Target: thioredoxin from candidate division WOR-3 bacterium (possibly one domain of a longer protein): MILYLFGNQNCDICKKILEKLRYYKENFNKDIEIIYFDTETPDGMAEACFYDVWDIPQVILMKDGKIIKRWQKTAPTFEELNQLWKS

Starting binder, a nanobody numbered sequentially along the chain shown: DVQLVESGGGLVQAGGSLRVSCAASGRTSGTFVMGWFRQAPGKEREFVAAILLSDGSAYYADSVKGRFTISRDSAKNTVYLQMNSLKPEDTAVYYCAAFARLGGYSRSGFNFSSYWGQGTQVTVSS

Folding the sequences together gives this model.
Amino acid sequence: MILYLFGNQNCDICKKILEKLRYYKENFNKDIEIIYFDTETPDGMAEACFYDVWDIPQVILMKDGKIIKRWQKTAPTFEELNQLWKS
Amino acid sequence: DVQLVESGGGLVQAGGSLRVSCAASGRTSGTFVMGWFRQAPGKEREFVAAILLSDGSAYYADSVKGRFTISRDSAKNTVYLQMNSLKPEDTAVYYCAAFARLGGYSRSGFNFSSYWGQGTQVTVSS
């Protein structure tokens, strides 16, 4: 399973969410992968458009190329991530 | 392959308006979004606006919201950027971009190709 985070350099909430997700990875599940998409870059914008991400920050949990869950302007809790990982 | 040709750039005074156009030709099937990026001297290329070709939904950088409007003429395969209330900081080369589905995905996202025009200069004098 992979976590996508959509954000940009001018988004303090995006930075805080990224730090929270990295803390989760390091302390609770080193096997989870975190991919950051900068929506101000061409590639990040194309990904945002494809996944219908119109407002940042947004976190998307991906499994086998499918969207499992989205969080707009917030991070998942560690309990949520643990439960989604086990399912 | 998609070929993109921009036009309509020029010199305008602050507060003025310009419309730039981007005509797409060639193998346009698979293109799902077209948009505009700009690059000022000494800066990295930055996002301006995009339009989703399926439903016409439009997206804007915060710096241009309320002043710029992106639109599309699907009959002509042309995308427009109407730029109103122009400021000197809007001075840049404006690049049209198209993004086309390649199919499939990797762990780093959806697989696509990007296509770019040669750019059109917009200069806003104070």
């Amino acid at each position: 399973m992979i976590l996508y985070l959509f954000g940009n350099q001018n988004c303090d909430i995006c930075k805080k969410i990224l730090e929270k997700l990295r803390y989760y990875k390091e302390n609770f599940n080193k096997d989870i992968e975190i991919i950051y998409f900068d929506t101000e870059t061409p590639d990040g914008m194309a990904e945002a458009c494809f996944y219908d991400v119109w407002d940042i920050p947004q976190v998307i949990l991906m499994k086998d190329g499918k969207i499992i869950k989205r969080w707009q302007k917030t991070a998942p809790t560690f309990e949520e991530l643990n439960q989604l990982w086990k399912s | 392959d998609v070929q993109l040709v921009e036009s309509g750039g020029g010199l305008v005074q602050a507060g003025g308006s310009l419309r730039v156009s981007c005509a797409a030709s060639g193998r346009t099937s698979g293109t799902f979004v077209m948009g505009w990026f700009r690059q000022a001297p000494g800066k990295e290329r930055e996002f301006v606006a995009a339009i989703l070709l399926s439903d016409g939904s439009a997206y804007y950088a915060d710096s241009v919201k309320g002043r710029f409007t992106i639109s599309r003429d699907s009959a002509k395969n042309t995308v427009y950027l109407q730029m109103n209330s122009l400021k000197p900081e809007d001075t840049a080369v404006y690049y049209c971009a198209a993004f086309a589905r390649l199919g499939g995905y990797s762990r780093s996202g959806f697989n696509f190709s990007s296509y770019w025009g040669q750019g059109t200069q917009v200069t806003v004098s104070s």

Every structure and every binding outcome here is a computer prediction; none of it has been measured in an assay.

## Round 1: Y59Q

The starting binder is the current lead. Its Y59, in CDR2, hydrogen-bonds to the target's W54 and packs against it. The mutation swaps this aromatic ring for glutamine's shorter polar chain. Does the Y59Q variant retain less predicted affinity for the target than the current lead?

Result: Yes, it is predicted to retain less. The model cannot place the variant reliably, so Q59's contacts are unknown. A likely reason is the loss of the aromatic ring beside W54. The lead stays as it is.

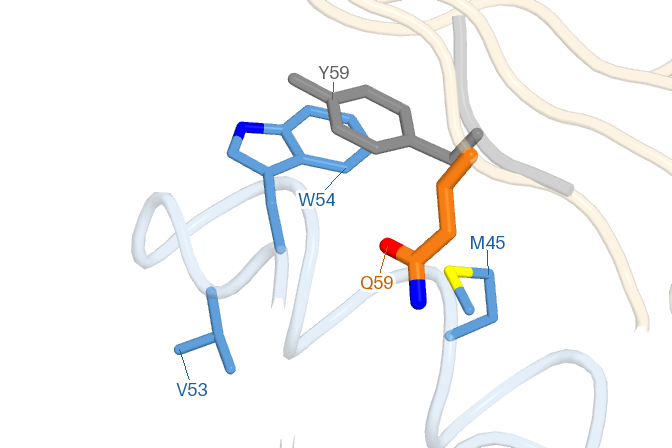
Close-up of Y59Q, with the old side chain gray, the new one orange, and the target's M45, V53 and W54 in blue. Each close-up shows one of several predicted models, with close polar atoms joined by dashes; the text follows the consensus of the predictions, so the two can differ.

## Round 2: Y59K, G109R, S114I

Three mutations enter the lead together. Y59 is the CDR2 residue that bonds to and packs on the target's W54. G109, in CDR3, makes a hydrogen bond from its backbone to the target's Y4. S114, also in CDR3, has no steady contact with the target. If all three went into the binder, would the predicted complex be more or less stable?

Result: Less stable, by prediction. No trustworthy pose emerges, so the new contacts cannot be read. Replacing glycine with bulky, charged arginine may disturb the contact at Y4, but the round cannot say which mutation does the harm. None is kept.

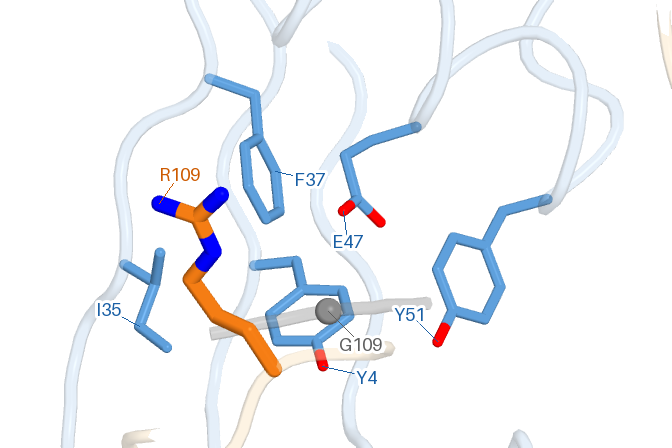
Close-up of G109R, with the target's Y4, I35, F37, E47 and Y51.

## Round 3: F32L

F32 sits in CDR1 and packs its ring against the target's F50. Leucine is also greasy, but it is smaller and not aromatic. How would F32L change the binder's predicted engagement with the target?

Result: It weakens engagement, and the predicted loss is large. The variant's own pose is too uncertain to show what L32 touches. The likely reason is that leucine cannot replace the ring-to-ring packing with F50. F32 remains in the lead.

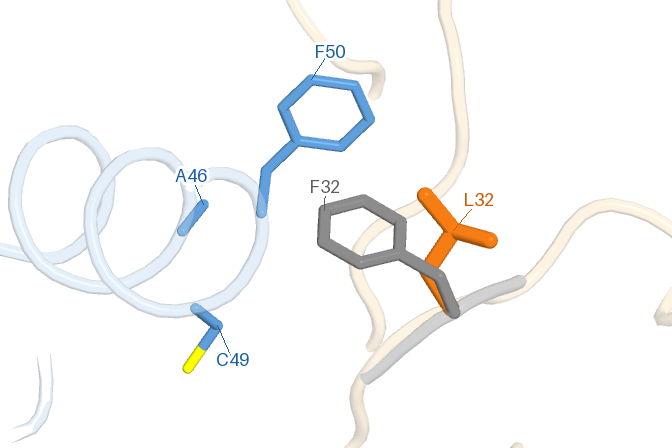
Close-up of F32L, the variant laid onto the earlier design's pose, with the target's A46, C49 and F50.

## Round 4: Y59R

Back at position 59 in CDR2, the lead's tyrosine still bonds to and packs on the target's W54. This time a long, positively charged arginine takes its place. What would you expect if Y59R were applied to the binder and then tested computationally against the target?

Result: Expect weaker binding, according to the prediction. R59 has no dependable placement, so its contacts stay unknown. As with glutamine, the tyrosine ring is gone, and the added length and charge do not appear to make up for it. The lead is unchanged.

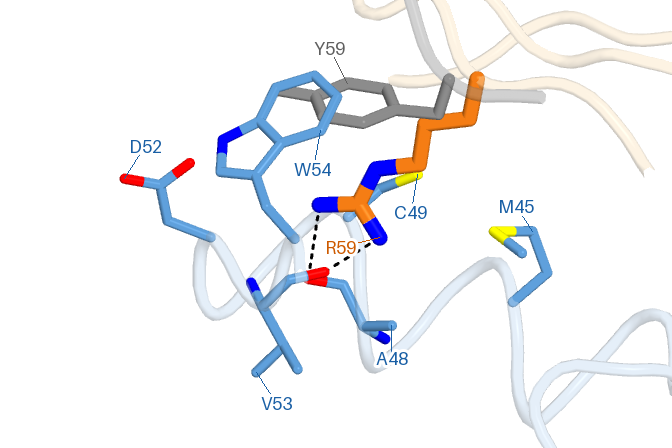
Close-up of Y59R, with the target's M45, A48, C49, D52, V53 and W54.

## Round 5: L52I, S106G, S108K

L52, in CDR2, packs on the target's W54. The two CDR3 serines do less: S106 only grazes the target's Y4, and S108 lightly brushes Y4, I35, F37 and E47. What is the predicted binding outcome of changing all three at once?

Result: A reduction, as modelled. The pose is not clear enough to list new contacts. L52I reshapes a greasy side chain that touches W54, which may matter, but the three effects cannot be separated. All three mutations are dropped.

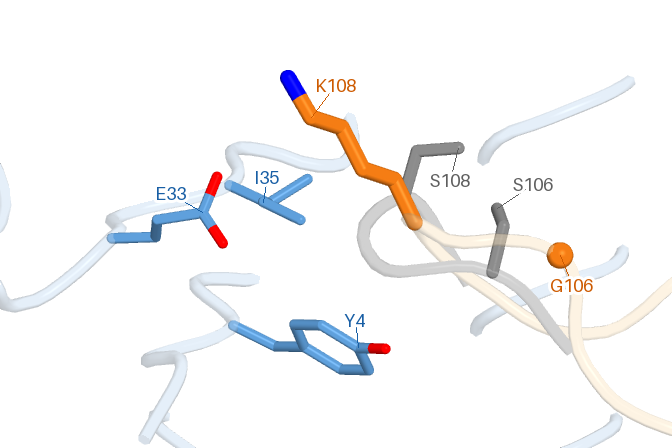
Close-up of S106G and S108K, with the target's Y4, E33 and I35.

## Round 6: T31I, S113E, S114D

None of these positions has a steady contact with the target. T31 is in CDR1, while S113 and S114 are neighbors in CDR3. The mutations add one greasy side chain and two negative charges. Does this set strengthen the predicted binding of the binder to the target?

Result: No, predicted binding gets much weaker. The model offers no settled arrangement for the variant. Since the old residues touch nothing steadily, the contacts do not explain the size of the drop, and no single mutation can be blamed. The lead carries on without them.

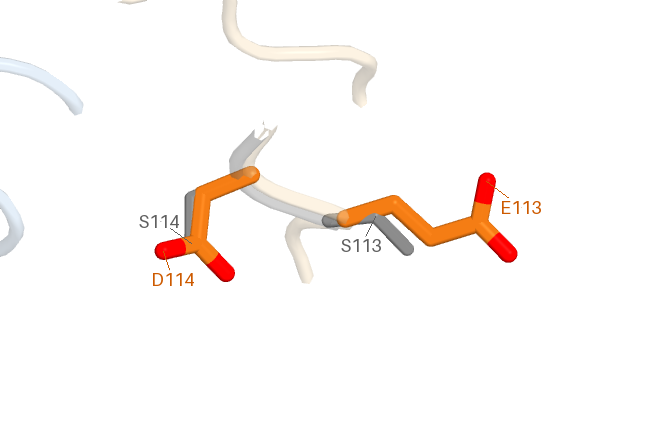
Close-up of S113E and S114D, with no target residue close enough to be drawn.

## Round 7: R107K

R107, in CDR3, forms a salt bridge with the target's E33 and packs on its I2. Lysine keeps the positive charge but has a differently shaped end. Does the R107K variant retain less predicted affinity than the current lead?

Result: Yes, it is predicted to retain less. K107's contacts cannot be read with any certainty. Because the charge is conserved, charge alone is probably not enough here; arginine's larger, flatter end group may suit the spot better. R107 stays.

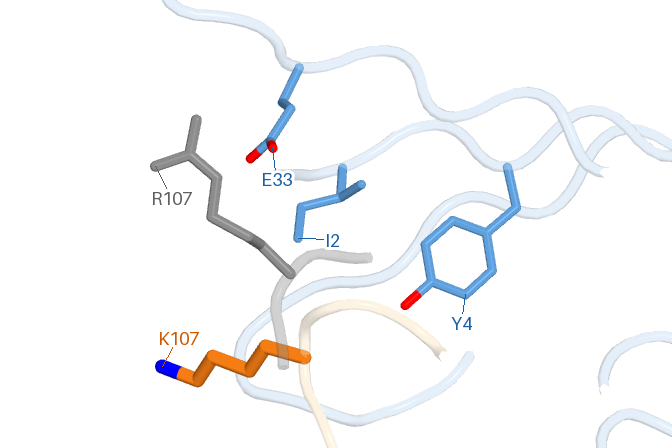
Close-up of R107K, with the target's I2, Y4 and E33.

## Round 8: L52F

L52, in CDR2, packs on the target's W54. Phenylalanine is greasy too, but it brings a bulkier aromatic ring. If L52F went into the binder, would the predicted complex be more or less stable?

Result: Much less stable, by prediction. Where F52 ends up is unclear. One plausible reading is that the larger ring fits poorly in the space leucine occupies, even with an aromatic partner nearby. The lead keeps L52.

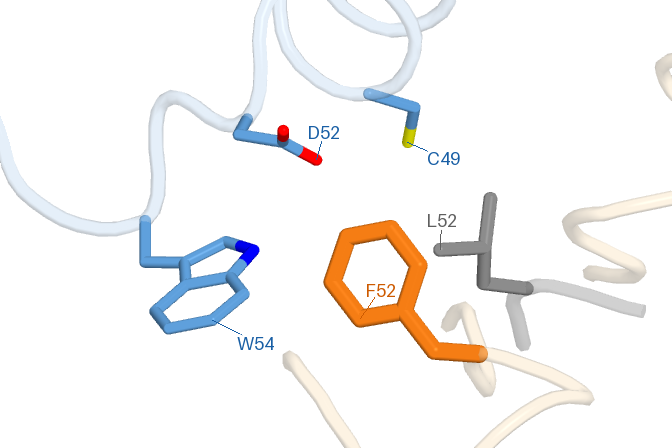
Close-up of L52F, with the target's C49, D52 and W54.

## Round 9: Y59L, F99N, F112W

Three aromatic residues change together. Y59, in CDR2, bonds to and packs on the target's W54. In CDR3, F99 packs on the target's P42, M45 and A46, and F112 packs on D43, A46 and E47. How would this set change the binder's predicted engagement?

Result: It weakens engagement severely, according to the model. No reliable contacts can be assigned to the new residues. Putting polar asparagine where F99 meets greasy side chains is a likely problem, though the other two changes could be equally responsible. None carries forward.

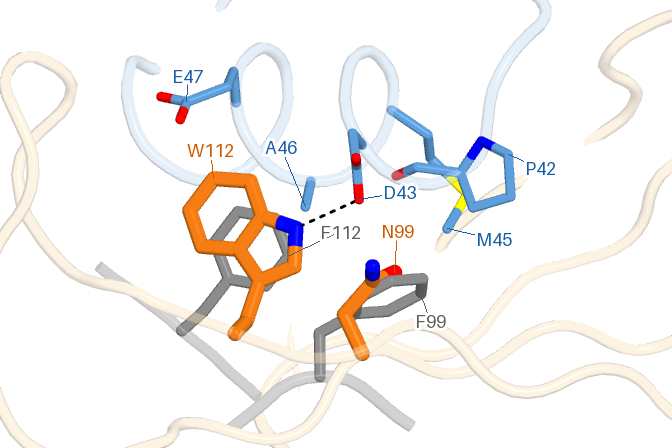
Close-up of F99N and F112W, with the target's P42, D43, M45, A46 and E47.

## Round 10: F110Y

F110, in CDR3, packs on the target's F50 and Y51, and its backbone hydrogen-bonds to E47. Tyrosine keeps the ring and adds a polar hydroxyl. What would you expect if F110Y were applied and tested computationally against the target?

Result: Expect weaker binding, as predicted. The fate of the old contacts is uncertain, since the variant has no well-defined pose. The hydroxyl may be unwelcome in a greasy contact. F110 stays in the lead.

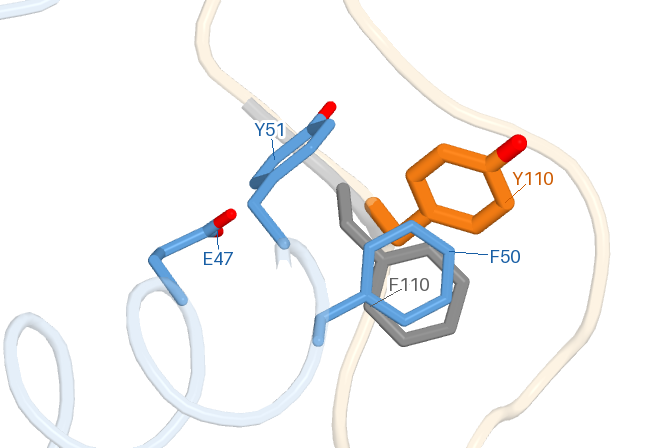
Close-up of F110Y, with the target's E47, F50 and Y51.

## Round 11: A50S

A50 is a small CDR2 residue packing on the target's M45. Serine is nearly as small but carries a hydroxyl. What is the predicted binding outcome of A50S?

Result: No meaningful shift is predicted. S50 still packs on M45, and the similar size of the two side chains probably explains why little changes. With no gain to keep, the lead retains A50.

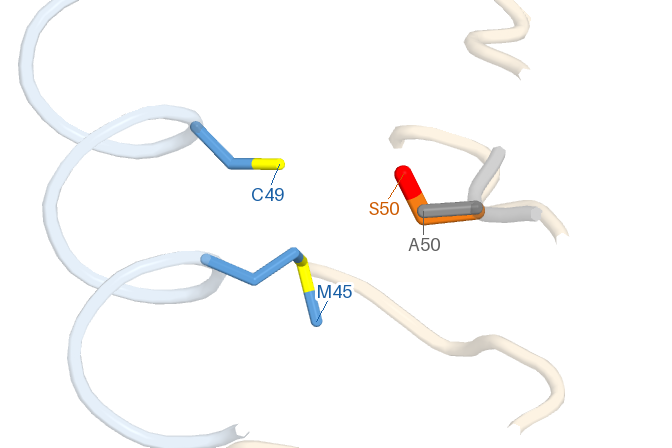
Close-up of A50S, with the target's M45 and C49.

## Round 12: L52R, Y59K, F112I

In the lead, L52 and Y59 of CDR2 both pack on the target's W54, and Y59 also hydrogen-bonds to it. F112, in CDR3, packs on D43, A46 and E47. The set brings in two positive charges and trades a ring for a branched, greasy side chain. Does it strengthen the predicted binding of the binder to the target?

Result: Yes, predicted binding becomes much stronger, and all three mutations enter the lead. The binder's pose shifts. R52 and K59 both pack on W54, and K59's side chain hydrogen-bonds to that residue's backbone. I112 now packs on A46, C49 and F50. The binder's V33 and S57 also gain packing on W54, and D62 gains packing on N10. In exchange, F32 gives up F50, while F37 and A50 give up M45. The denser contact around W54 may explain the gain, but the three mutations' shares cannot be told apart.

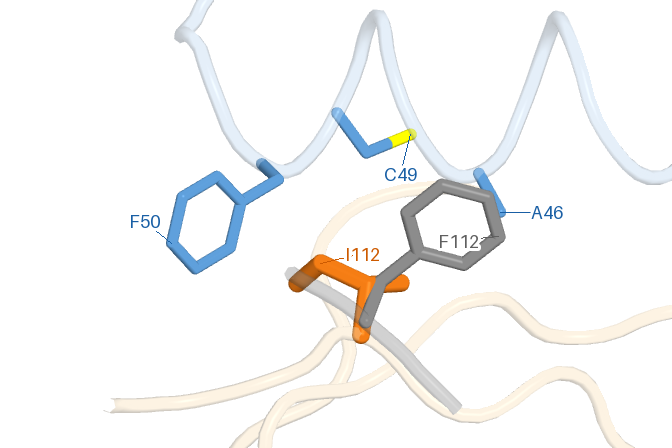
Close-up of F112I, the old binder laid onto the new pose, with the target's A46, C49 and F50.

## Round 13: N111R

From here the lead carries R52, K59 and I112. Its N111, in CDR3, makes only glancing contact with the target's F50. Arginine is longer and positively charged. Does the N111R variant retain less predicted affinity than the current lead?

Result: No, it is predicted to hold more, a plain improvement, and R111 joins the lead. Yet R111 shows no steady contact with the target, so the contacts do not explain the gain.

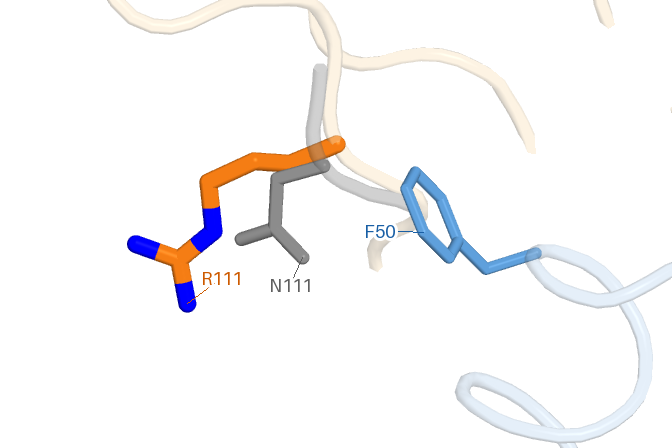
Close-up of N111R, with the target's F50.

## Round 14: S114I

S114, in CDR3, has no steady contact with the target. Isoleucine replaces this small polar residue with a larger greasy one, this time as a single change. If S114I went into the current lead, would the predicted complex be more or less stable?

Result: More stable, by prediction, and I114 is carried forward. It now packs on the target's P42 and A46. The likely reason is that a greasy side chain can cover these nonpolar residues where serine does not.

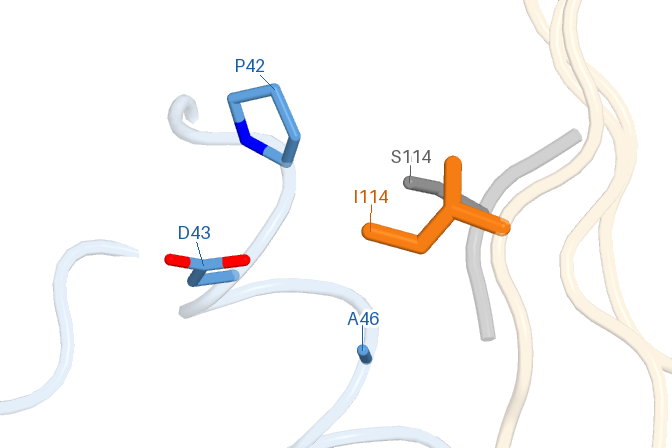
Close-up of S114I, with the target's P42, D43 and A46.

## Round 15: R52V

R52, in CDR2, packs on the target's W54. Valine is short, greasy and uncharged. How would R52V change the predicted engagement of the current lead?

Result: It weakens engagement greatly, as modelled. V52 still packs on W54, so the contact survives in some form. Arginine's length and charge probably contribute something beside the tryptophan that valine cannot. R52 stays.

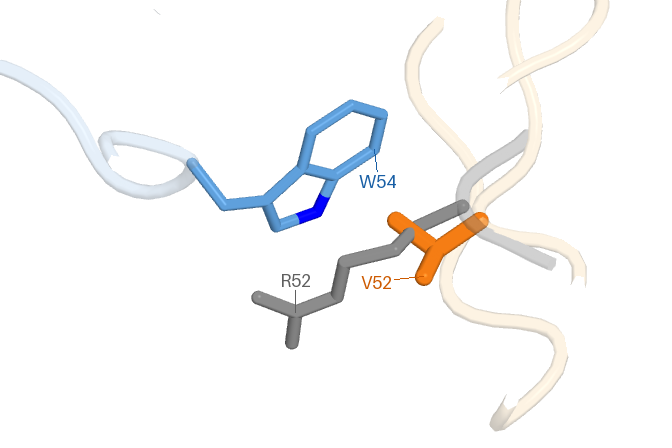
Close-up of R52V, with the target's W54.

## Round 16: R111P

R111, in CDR3, at most grazes the target's F50. Proline removes the long charged chain and stiffens the backbone. What would you expect if R111P were applied and tested computationally?

Result: Expect roughly unchanged binding, by prediction. P111 also just grazes F50. The arginine's charge therefore does not seem essential at this position. The lead keeps R111.

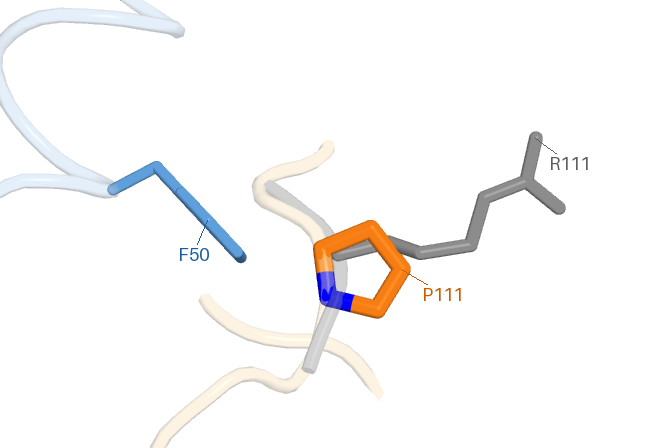
Close-up of R111P, with the target's F50.

## Round 17: V33E, F99M, G109W

In the current lead, V33 of CDR1 packs on the target's C49 and W54. F99, in CDR3, packs on P42, M45, A46 and C49. G109, also in CDR3, now has no steady target contact. What is the predicted binding outcome of changing all three?

Result: A large reduction, according to the model. The variant's contacts cannot be trusted. A negative charge at V33's greasy contact is a likely cost, but the round does not isolate it from the other two changes. The lead remains intact.

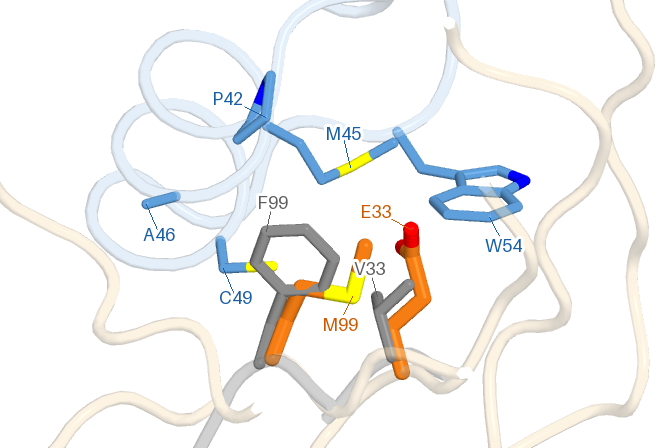
Close-up of V33E and F99M, the variant laid onto the earlier design's pose, with the target's P42, M45, A46, C49 and W54.

## Round 18: A58E

A58, in CDR2, lies at the edge of the interface and lightly touches the target's W54. Glutamate is longer and negatively charged. Does A58E strengthen the predicted binding of the binder to the target?

Result: No, predicted binding stays about the same. E58 touches W54 just as lightly, and a position with so little contact probably has little to gain or lose. A58 stays.

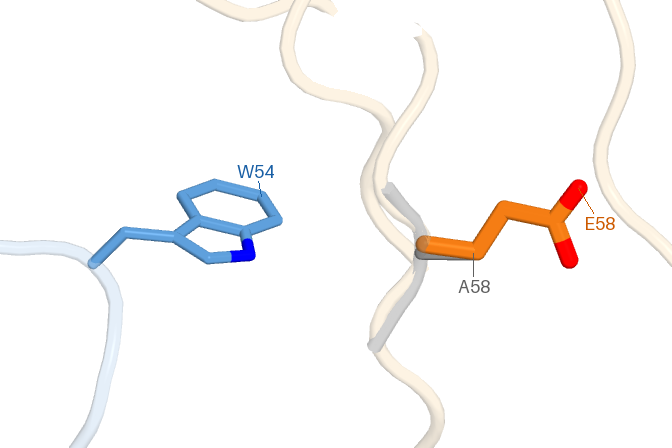
Close-up of A58E, with the target's W54.

## Which binder leads at the end?

The final lead carries L52R, Y59K, F112I, N111R and S114I, and is predicted to bind far better than the starting binder: DVQLVESGGGLVQAGGSLRVSCAASGRTSGTFVMGWFRQAPGKEREFVAAIRLSDGSAKYADSVKGRFTISRDSAKNTVYLQMNSLKPEDTAVYYCAAFARLGGYSRSGFRISIYWGQGTQVTVSS

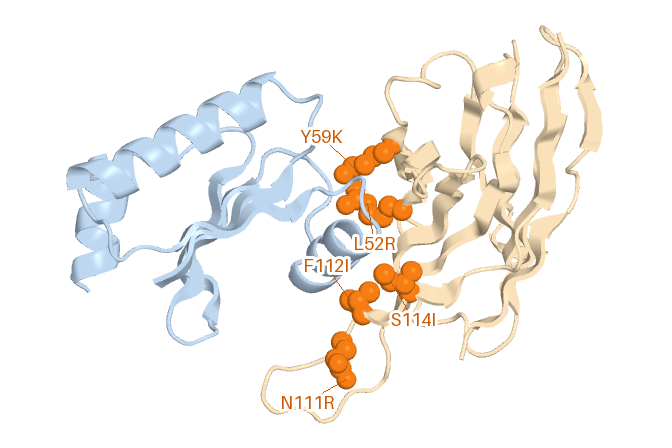
The whole final complex, with the target pale blue, the binder pale orange, and the side chains that differ from the start shown as orange spheres.

## What does this target want from a binder?

The predictions favor dense contact around the target's W54. In the final pose, the binder's V33, R52, S57 and K59 all pack there. Position 52 wants a long, positive side chain: R52V is costly on its own. K59 suits this pose, but it arrives with other mutations, so its own value is unproven. In the starting pose, tyrosine at 59 is predicted to do better than glutamine or arginine.

The second need is a greasy CDR3 surface against the target's P42, M45, A46, C49 and F50. F99, I112 and I114 supply it. Only I114 is shown to help by itself; I112 comes as part of a set, and F99 is replaced only in losing sets. Around the edge, F37 and W116 pack on P42, F47 on E40 and D62 on N10, but none of these four is tested.

Position 111 favors arginine over asparagine, with proline about as good as arginine, for reasons the contacts do not show. Positions 50 and 58 tolerate the single changes tried, though A50S is tested only in the starting pose.

What should a designer avoid? The predictions warn against shortening R52. More tentatively, they advise against placing a negative charge at V33 or a polar side chain at F99. The losses at F32, R107 and F110 belong to the starting pose, so they may not carry over to the final one.